Designing a minibinder against a bacterial protein phosphatase

The target is a bacterial protein phosphatase with the sequence: MQPLFWLEEGELAGSRGPVGQNWDFDELQRSGIGAVLSLADNVAAYWPQSQFEFACIPLPSGEAPLDADLRRCVEQLPKALDFIQRQRAAGLGVLVHCESGQNRTCLLLAYYLMEHGVAPLHAVARIRAVADAAFDSHGWDQFVFDVLYALQE

The starting binder is: MLEKVERLEAEFPGDPEASKVFNAAYYLLYLIEKLRRSPGASRSERRRLRRRIRRAAERVLELASRVDSERIFEIVDEVLRAAQ

In silico complex, binder last:
């Protein structure tokens, strides 16, 4: 069983980071994933880049996010979304991960939904439906909306 | 209050003008919660947030005036009272 959750079956998934995980890369590829987007630093070596298109677009981590974290997310999230859209246009499913899979990964997936016409409140609710620990770190329940509304402007 | 607005929204599927009202109400409620959860904010930060709340409330009223629904008017009145 793969340690991931699907937002769109076979097309877009989220997960925790690869450290301490025992991935079956061939099974992952057979499920539709052909691209991996890391929102955490220093994990490129874990992903076999002969099998997967890979990008690293780091987002701020940690509890109690600050105003600088908001500005960084607003800067980086459009680049991350662009990677997802390019890979999907090429026919590849995309796996997004960070460290825990609860905050940064879920933030990007909520932003993806928002950019597909889903209001921020509903986007967050839909992410929580597939990742029940989404945004549970201290301060993230408010921070996700700070980011999404800033990106709507 | 948020749950109340969500329940009413479910009764207006595919209605773009009603959707604009509900989305504006969600934004207003988000701003109110943000103000409530910022005890360490400076006086100027709180003043800016209160101005945003006022503008968001005015937007909800404007959008609601374009929709012929007594139920939407009622929920907007409740949301605006919560903004005070």

All structures and effects on binding described here are computed rather than measured, and they may be mistaken.

Candidate 1 changes the starting binder, the first parent, by E to L at position 9, Y to V at position 26 and Y to L at position 30. It is predicted to bind much more weakly. In the parent, E9 on helix 1 hydrogen bonds to target H122. On helix 2, binder Y26 rests against target L121 and H122, while binder Y30 lies against target F145, D146 and Y149 and hydrogen bonds to D146. The candidate cannot be placed reliably, perhaps because aliphatic side chains offer neither broad rings nor hydrogen bonds.

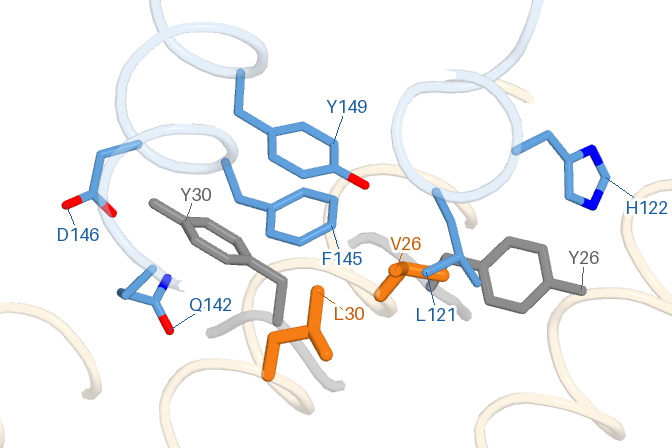
Y to L at position 30 and Y to V at position 26, with old side chains gray, new ones orange and target residues, including L121, F145 and D146, blue. Throughout, dashed lines are the polar contacts of just the one model drawn; only those that persist from model to model count as bonds in the text.

Candidate 2 carries K to A at position 20, P to A at position 39 and S to D at position 69, and is predicted to bind more tightly. Position 20 is on helix 2 and the others are in loops; none steadily touches the target before or after. Binder R37, salt bridged to target D141, gains packing against target Q142, but the contacts do not clearly explain the improvement. This becomes the parent.

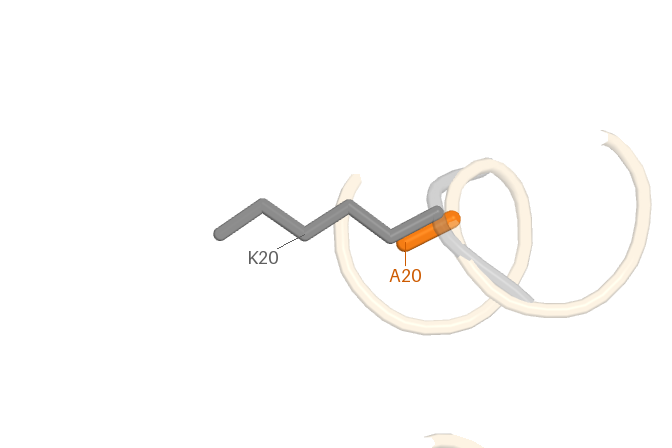
K to A at position 20, with no target residue near enough to draw.

In candidate 3, E to Q at position 9, Y to F at position 30 and E to T at position 33 are expected to reduce affinity sharply. No dependable binding pose emerges. Binder E33 only grazes target Q142 in the parent, so likelier causes are the lost tyrosine hydroxyl facing target D146 or the lost charge beside target H122.

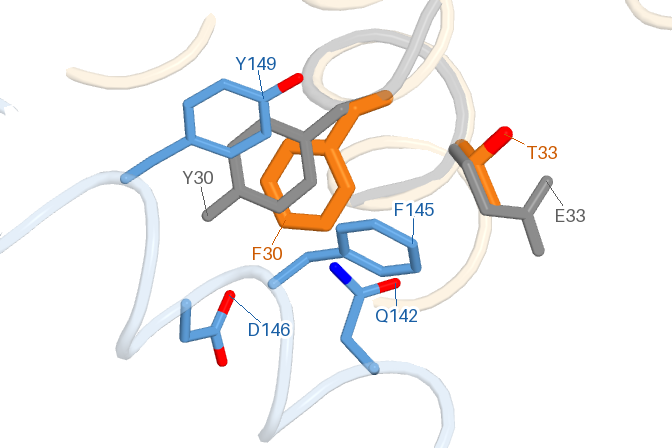
Y to F at position 30 and E to T at position 33, overlaid on the parent's pose near target Q142 and D146.

Candidate 4 combines L to V at position 2, Y to M at position 30 and K to L at position 34. It is predicted to bind far more weakly, and its placement is uncertain. The parent's L2 touches target L121, and its K34 forms a salt bridge with target D146. Methionine and leucine would leave that aspartate without its polar partners.

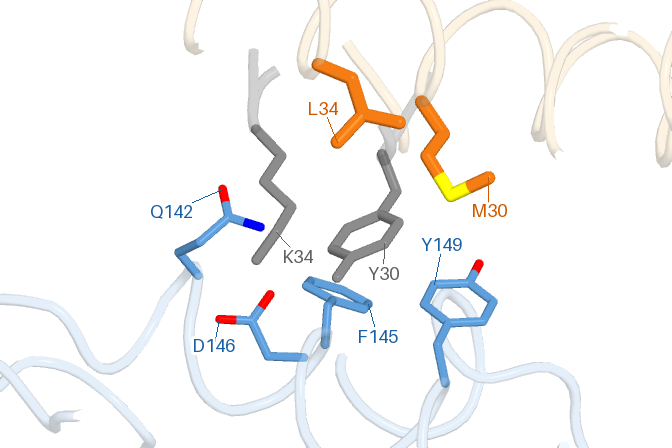
Y to M at position 30 and K to L at position 34, overlaid on the parent's pose near target F145, D146 and Y149.

With Y to F at position 26, Y to R at position 27 and Y to H at position 30, candidate 5 is predicted to bind much more weakly. Binder F26 keeps target L121 but loses H122. Binder R27 leans on target Y149, as the tyrosine does, and adds a salt bridge to target E153. Binder H30 still hydrogen bonds to target D146 but no longer packs against it. The new charge pair apparently cannot offset the reduced packing.

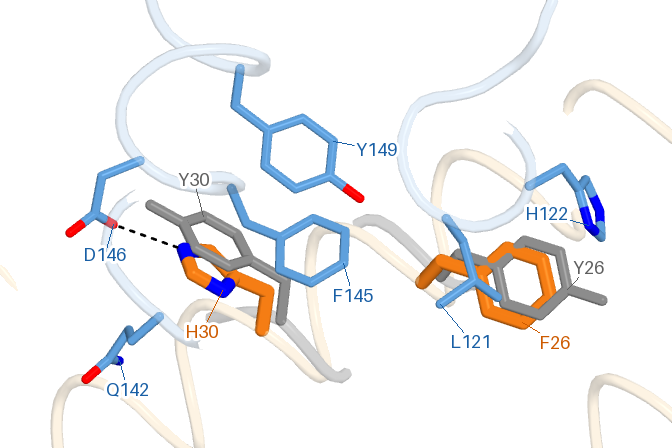
Y to H at position 30 and Y to F at position 26, beside target L121, H122, D146 and Y149.

Candidate 6 has Y to F at positions 26 and 30 and R to M at position 37, which are expected to reduce affinity greatly. The rings remain, but the groups that bond to target D146 from position 30 and to target D141 from position 37 are gone. No reliable complex results, suggesting that hydrophobic surface alone is insufficient here.

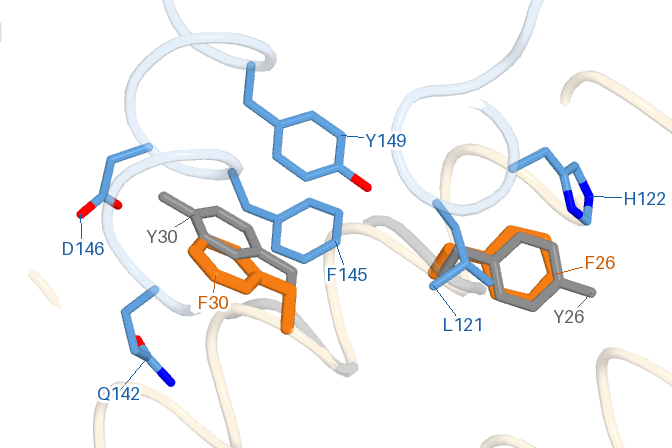
Y to F at positions 26 and 30, beside target L121, F145, D146 and Y149.

Candidate 7 introduces E to S at position 9, Y to H at position 26 and E to S at position 33. Predicted affinity is about unchanged, so the parent stays. The binder shifts: S9 lacks the bond to target H122, S33 has no steady contact, and H26 trades target H122 for F145 and Y149, hydrogen bonding to the latter. Binder Y30 loses target F145 and its bond to D146. New polar links may compensate, joining binder E6, N23 and R37 to target R128, H122 and D146, respectively.

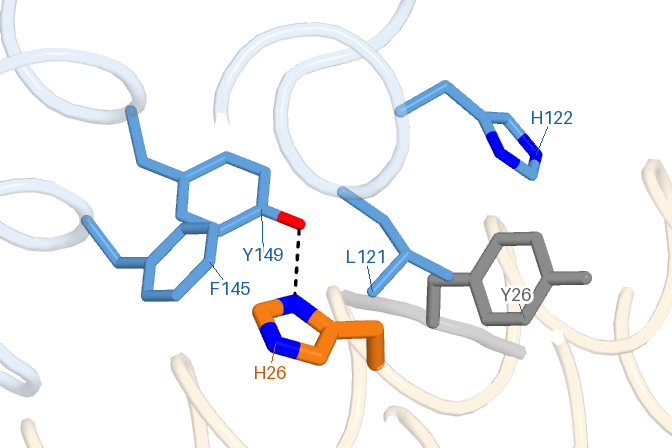
Y to H at position 26, among target L121, H122, F145 and Y149.

In candidate 8, E to N at position 33, K to Y at position 34 and R to K at position 37 are expected to reduce affinity substantially. Binder N33 and K37 both hydrogen bond to target Q142, but the salt bridge to target D141 disappears and binder Y34 merely brushes target D146. Bonds to a neutral amide seem a poor exchange for those charge pairs.

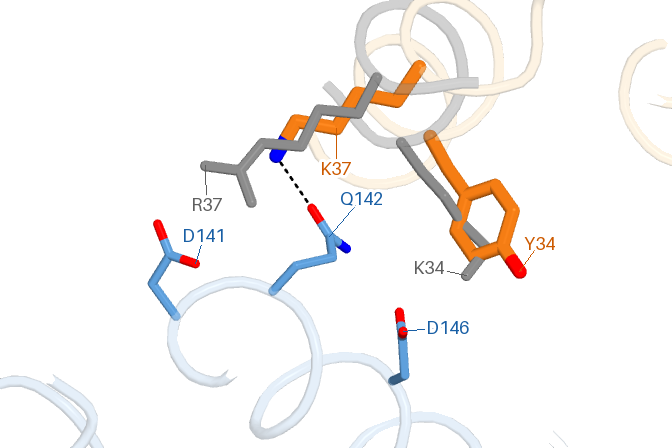
R to K at position 37 and K to Y at position 34, near target D141, Q142 and D146.

Candidate 9, with E to L at position 9, Y to H at position 26 and K to A at position 34, is predicted to bind far more weakly. The pose shifts, with binder L9 against target L121 and H122, and binder H26 making the same contacts as in candidate 7. This time the salt bridges to target D146 and D141 are lost, which may explain the different outcome.

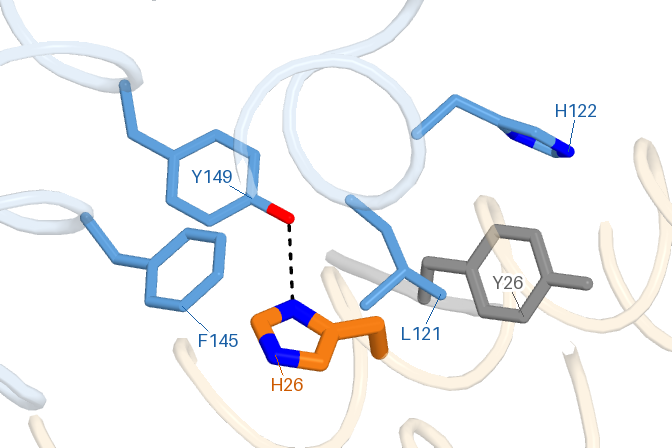
Y to H at position 26, with target L121, H122, F145 and Y149.

Candidate 10 makes L to V at position 2, Y to G at position 27 and R to F at position 37. These are expected to reduce affinity steeply, and no trustworthy pose is found. Glycine removes the ring that meets target Y149 and may destabilize helix 2, while phenylalanine cannot pair with the charge of target D141.

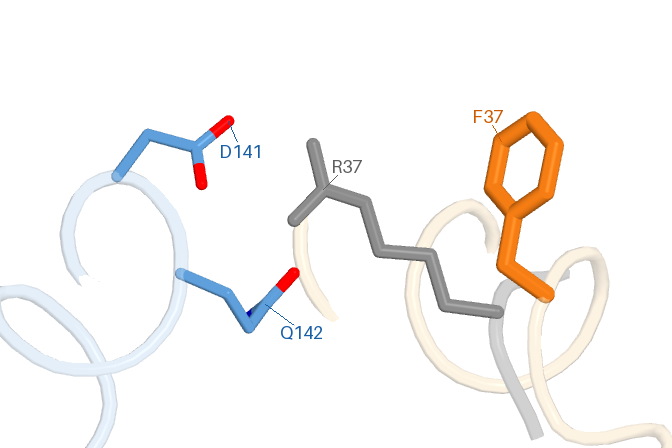
R to F at position 37, overlaid on the parent's pose near target D141 and Q142.

Candidate 11 makes Y to H at position 27, E to D at position 33 and F to H at position 73. These are expected to enhance affinity, and it becomes the parent. Binder H27 preserves the packing on target Y149 and also reaches target E153, hydrogen bonding to it. A compact polar ring plausibly suits this aromatic and acidic pair, though its effect is not isolated. Binder D33 and H73, the latter on helix 4, make no steady contact. Elsewhere, binder N23 gains target A119, binder Y30 stops packing against target D146, and binder R37 loses target D141, being left with a hydrogen bond to Q142.

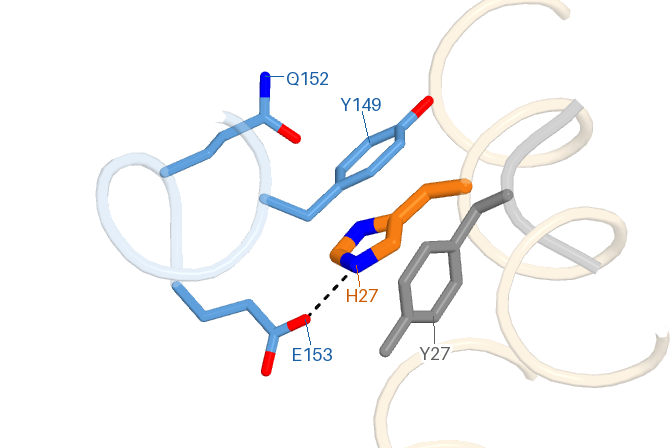
Y to H at position 27, beside target Y149, Q152 and E153.

With E to K at position 6, Y to F at position 30 and L to Y at position 31, candidate 12 is predicted to bind much more weakly. The parent's E6 lies against target L121, and its L31 just reaches target E153. The candidate's pose is unresolved. The missing hydroxyl at position 30 is again a suspect, alongside the charge reversal and added bulk.

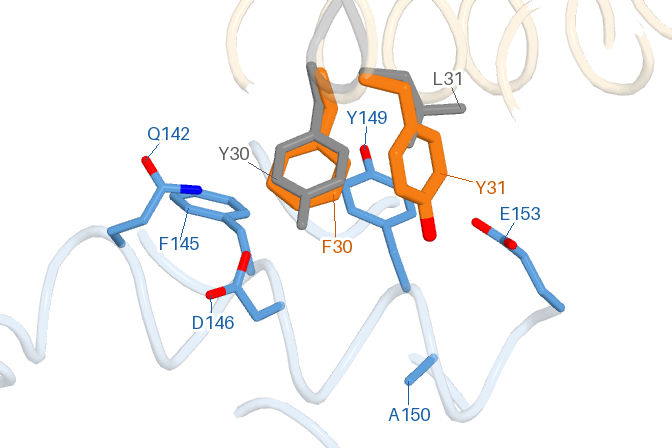
Y to F at position 30 and L to Y at position 31, overlaid on the parent's pose near target D146, Y149 and E153.

Candidate 13 pairs Y to V at position 26 with R to G at position 52, which is expected to reduce affinity greatly. It has no convincing placement. Valine probably covers target L121 less well, and glycine cannot maintain the salt bridge from helix 3 to target E153. Both are also relatively poor helix formers.

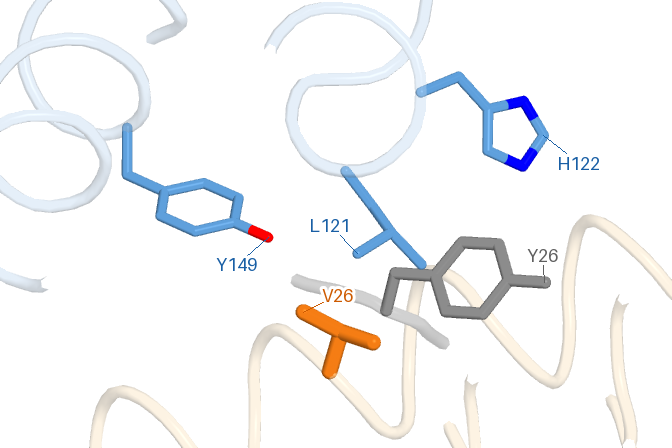
Y to V at position 26, near target L121, H122 and Y149.

Candidate 14 carries N to Q at position 23 and R to M at position 37, and is predicted to bind more weakly. Binder Q23 touches target A119 just as asparagine does, whereas binder M37 gives up the hydrogen bond to target Q142. That makes the arginine's removal the likelier cause.

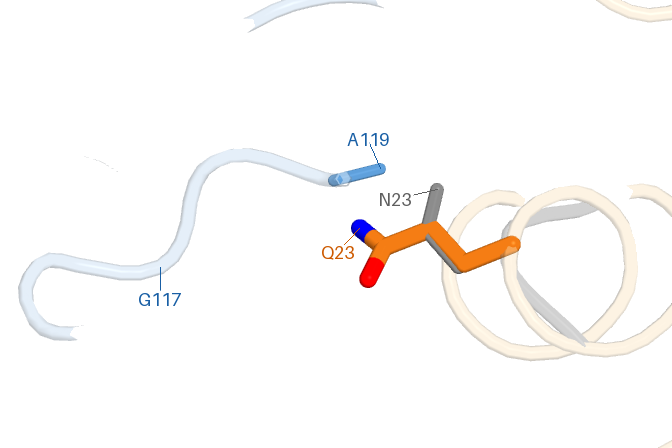
N to Q at position 23, beside target G117 and A119.

In candidate 15, L to K at position 2, R to M at position 37 and R to E at position 52 are expected to reduce affinity sharply. Position 2 only skims target L121 either way, and position 37 again loses target Q142. Target E153 loses both its salt bridge and its contacts with binder H27, possibly because the new glutamate repels it.

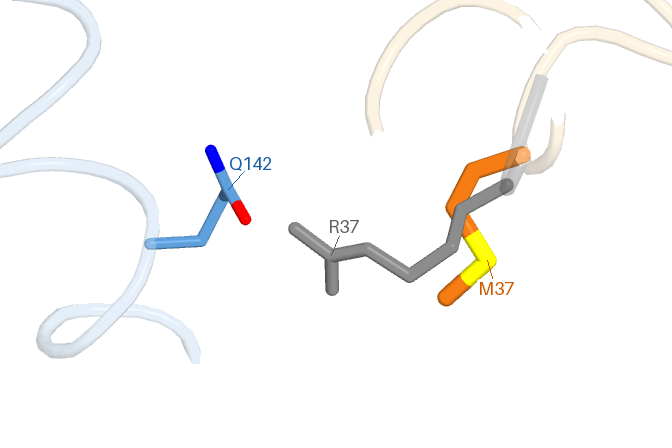
R to M at position 37, near target Q142.

Candidate 16 has E to Y at position 6 and I to K at position 53. It is predicted to bind more tightly and becomes the parent. Binder Y6 meets target L121, as the glutamate does, and its ring may cover the leucine better. Position 53 on helix 3 makes no steady contact in either form, though it could act indirectly. Binder Y30 regains packing against target D146, while binder R37 loses its bond to target Q142.

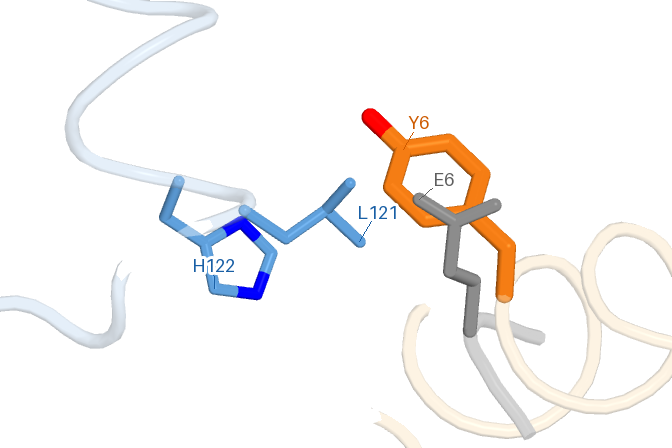
E to Y at position 6, beside target L121 and H122.

Candidate 17 combines E to R at position 9, Y to N at position 26 and R to Y at position 52, and is predicted to bind far more weakly. The binder docks differently: R9 has no steady partner, N26 leaves target L121 to graze D141 and Q142, and Y52 rests on target Y149 instead of pairing with E153. Losing anchors on several helices at once probably undoes the original arrangement.

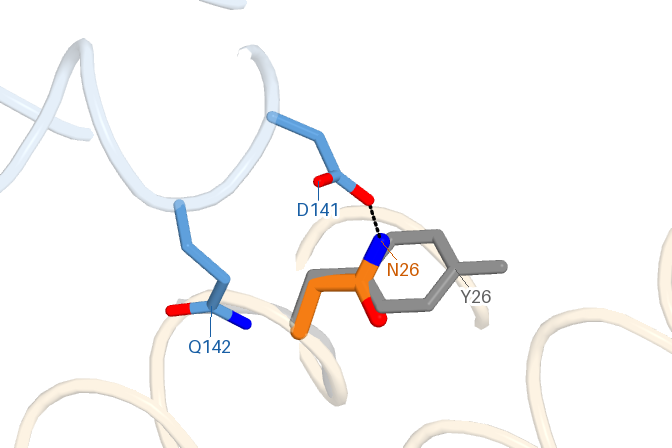
Y to N at position 26 near target D141 and Q142, with the parent overlaid on the new pose.

In candidate 18, Y to L at position 6, E to P at position 9 and Y to W at position 30 are expected to reduce affinity greatly. Binder L6 touches target L121 and F145, and binder P9 replaces the bond to target H122 with packing. Binder W30 still bonds to target D146 but loses F145. The pose shifts, separating binder H27 from target E153 and breaking the salt bridge of binder K34. A proline within helix 1 and the larger ring could each cause this displacement.

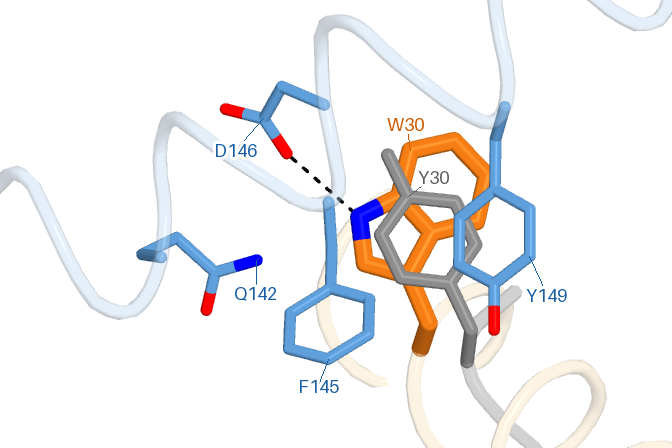
Y to W at position 30, among target Q142, F145, D146 and Y149.

Candidate 19 carries Y to L at position 6 and L to R at position 61. It is predicted to bind about as tightly as the parent, which is retained. Binder L6 still covers target L121, suggesting that a ring is not required, and position 61 on helix 3 has no steady contact either way. Binder E9 gains packing on target H122, while binder Y30 loses packing on target D146.

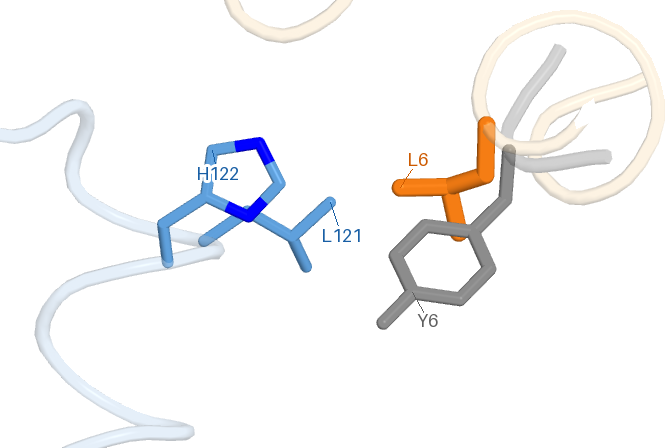
Y to L at position 6, beside target L121 and H122.

The best design overall is candidate 16, which also inherits the mutations of candidates 2 and 11. It is predicted to bind much more tightly than the starting binder, with a confidently modelled interface. Its sequence is: MLEKVYRLEAEFPGDPEASAVFNAAYHLLYLIDKLRRSAGASRSERRRLRRRKRRAAERVLELASRVDDERIHEIVDEVLRAAQ

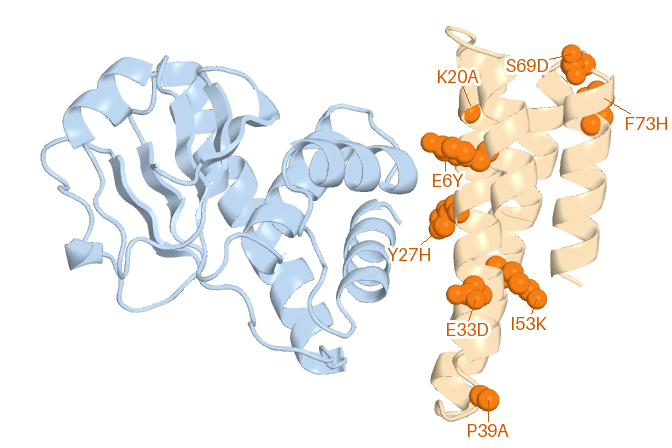
The final complex, with the target pale blue, the binder pale orange and side chains that differ from the start shown as orange spheres.

The predictions favor a binder whose helix 2 presents tyrosine at position 30, its ring against target F145 and Y149 and its hydroxyl toward target D146. Every candidate replacing it is predicted to bind much more weakly, although each carries other mutations and candidate 7 tolerates losing the hydrogen bond. Around it, the predictions favor positive charges at binder positions 34 and 52, facing target D146 and E153, and a hydrogen bonding ring such as histidine at position 27.

At target L121, the modelled preference is for tyrosine at binder position 26 and tyrosine or leucine at position 6, with binder E9 bonding to target H122 and binder N23 against target A119. Histidine at position 26 and serine at position 9 are tolerated together in a shifted pose. Binder R37 also appears worth keeping, although the final contacts do not explain why. The changes to avoid, as inferred from combined mutations, are removing the polar partners of the target's acids, placing an acid opposite target E153, swapping the central rings for aliphatic side chains, and putting glycine or proline into the contacting helices.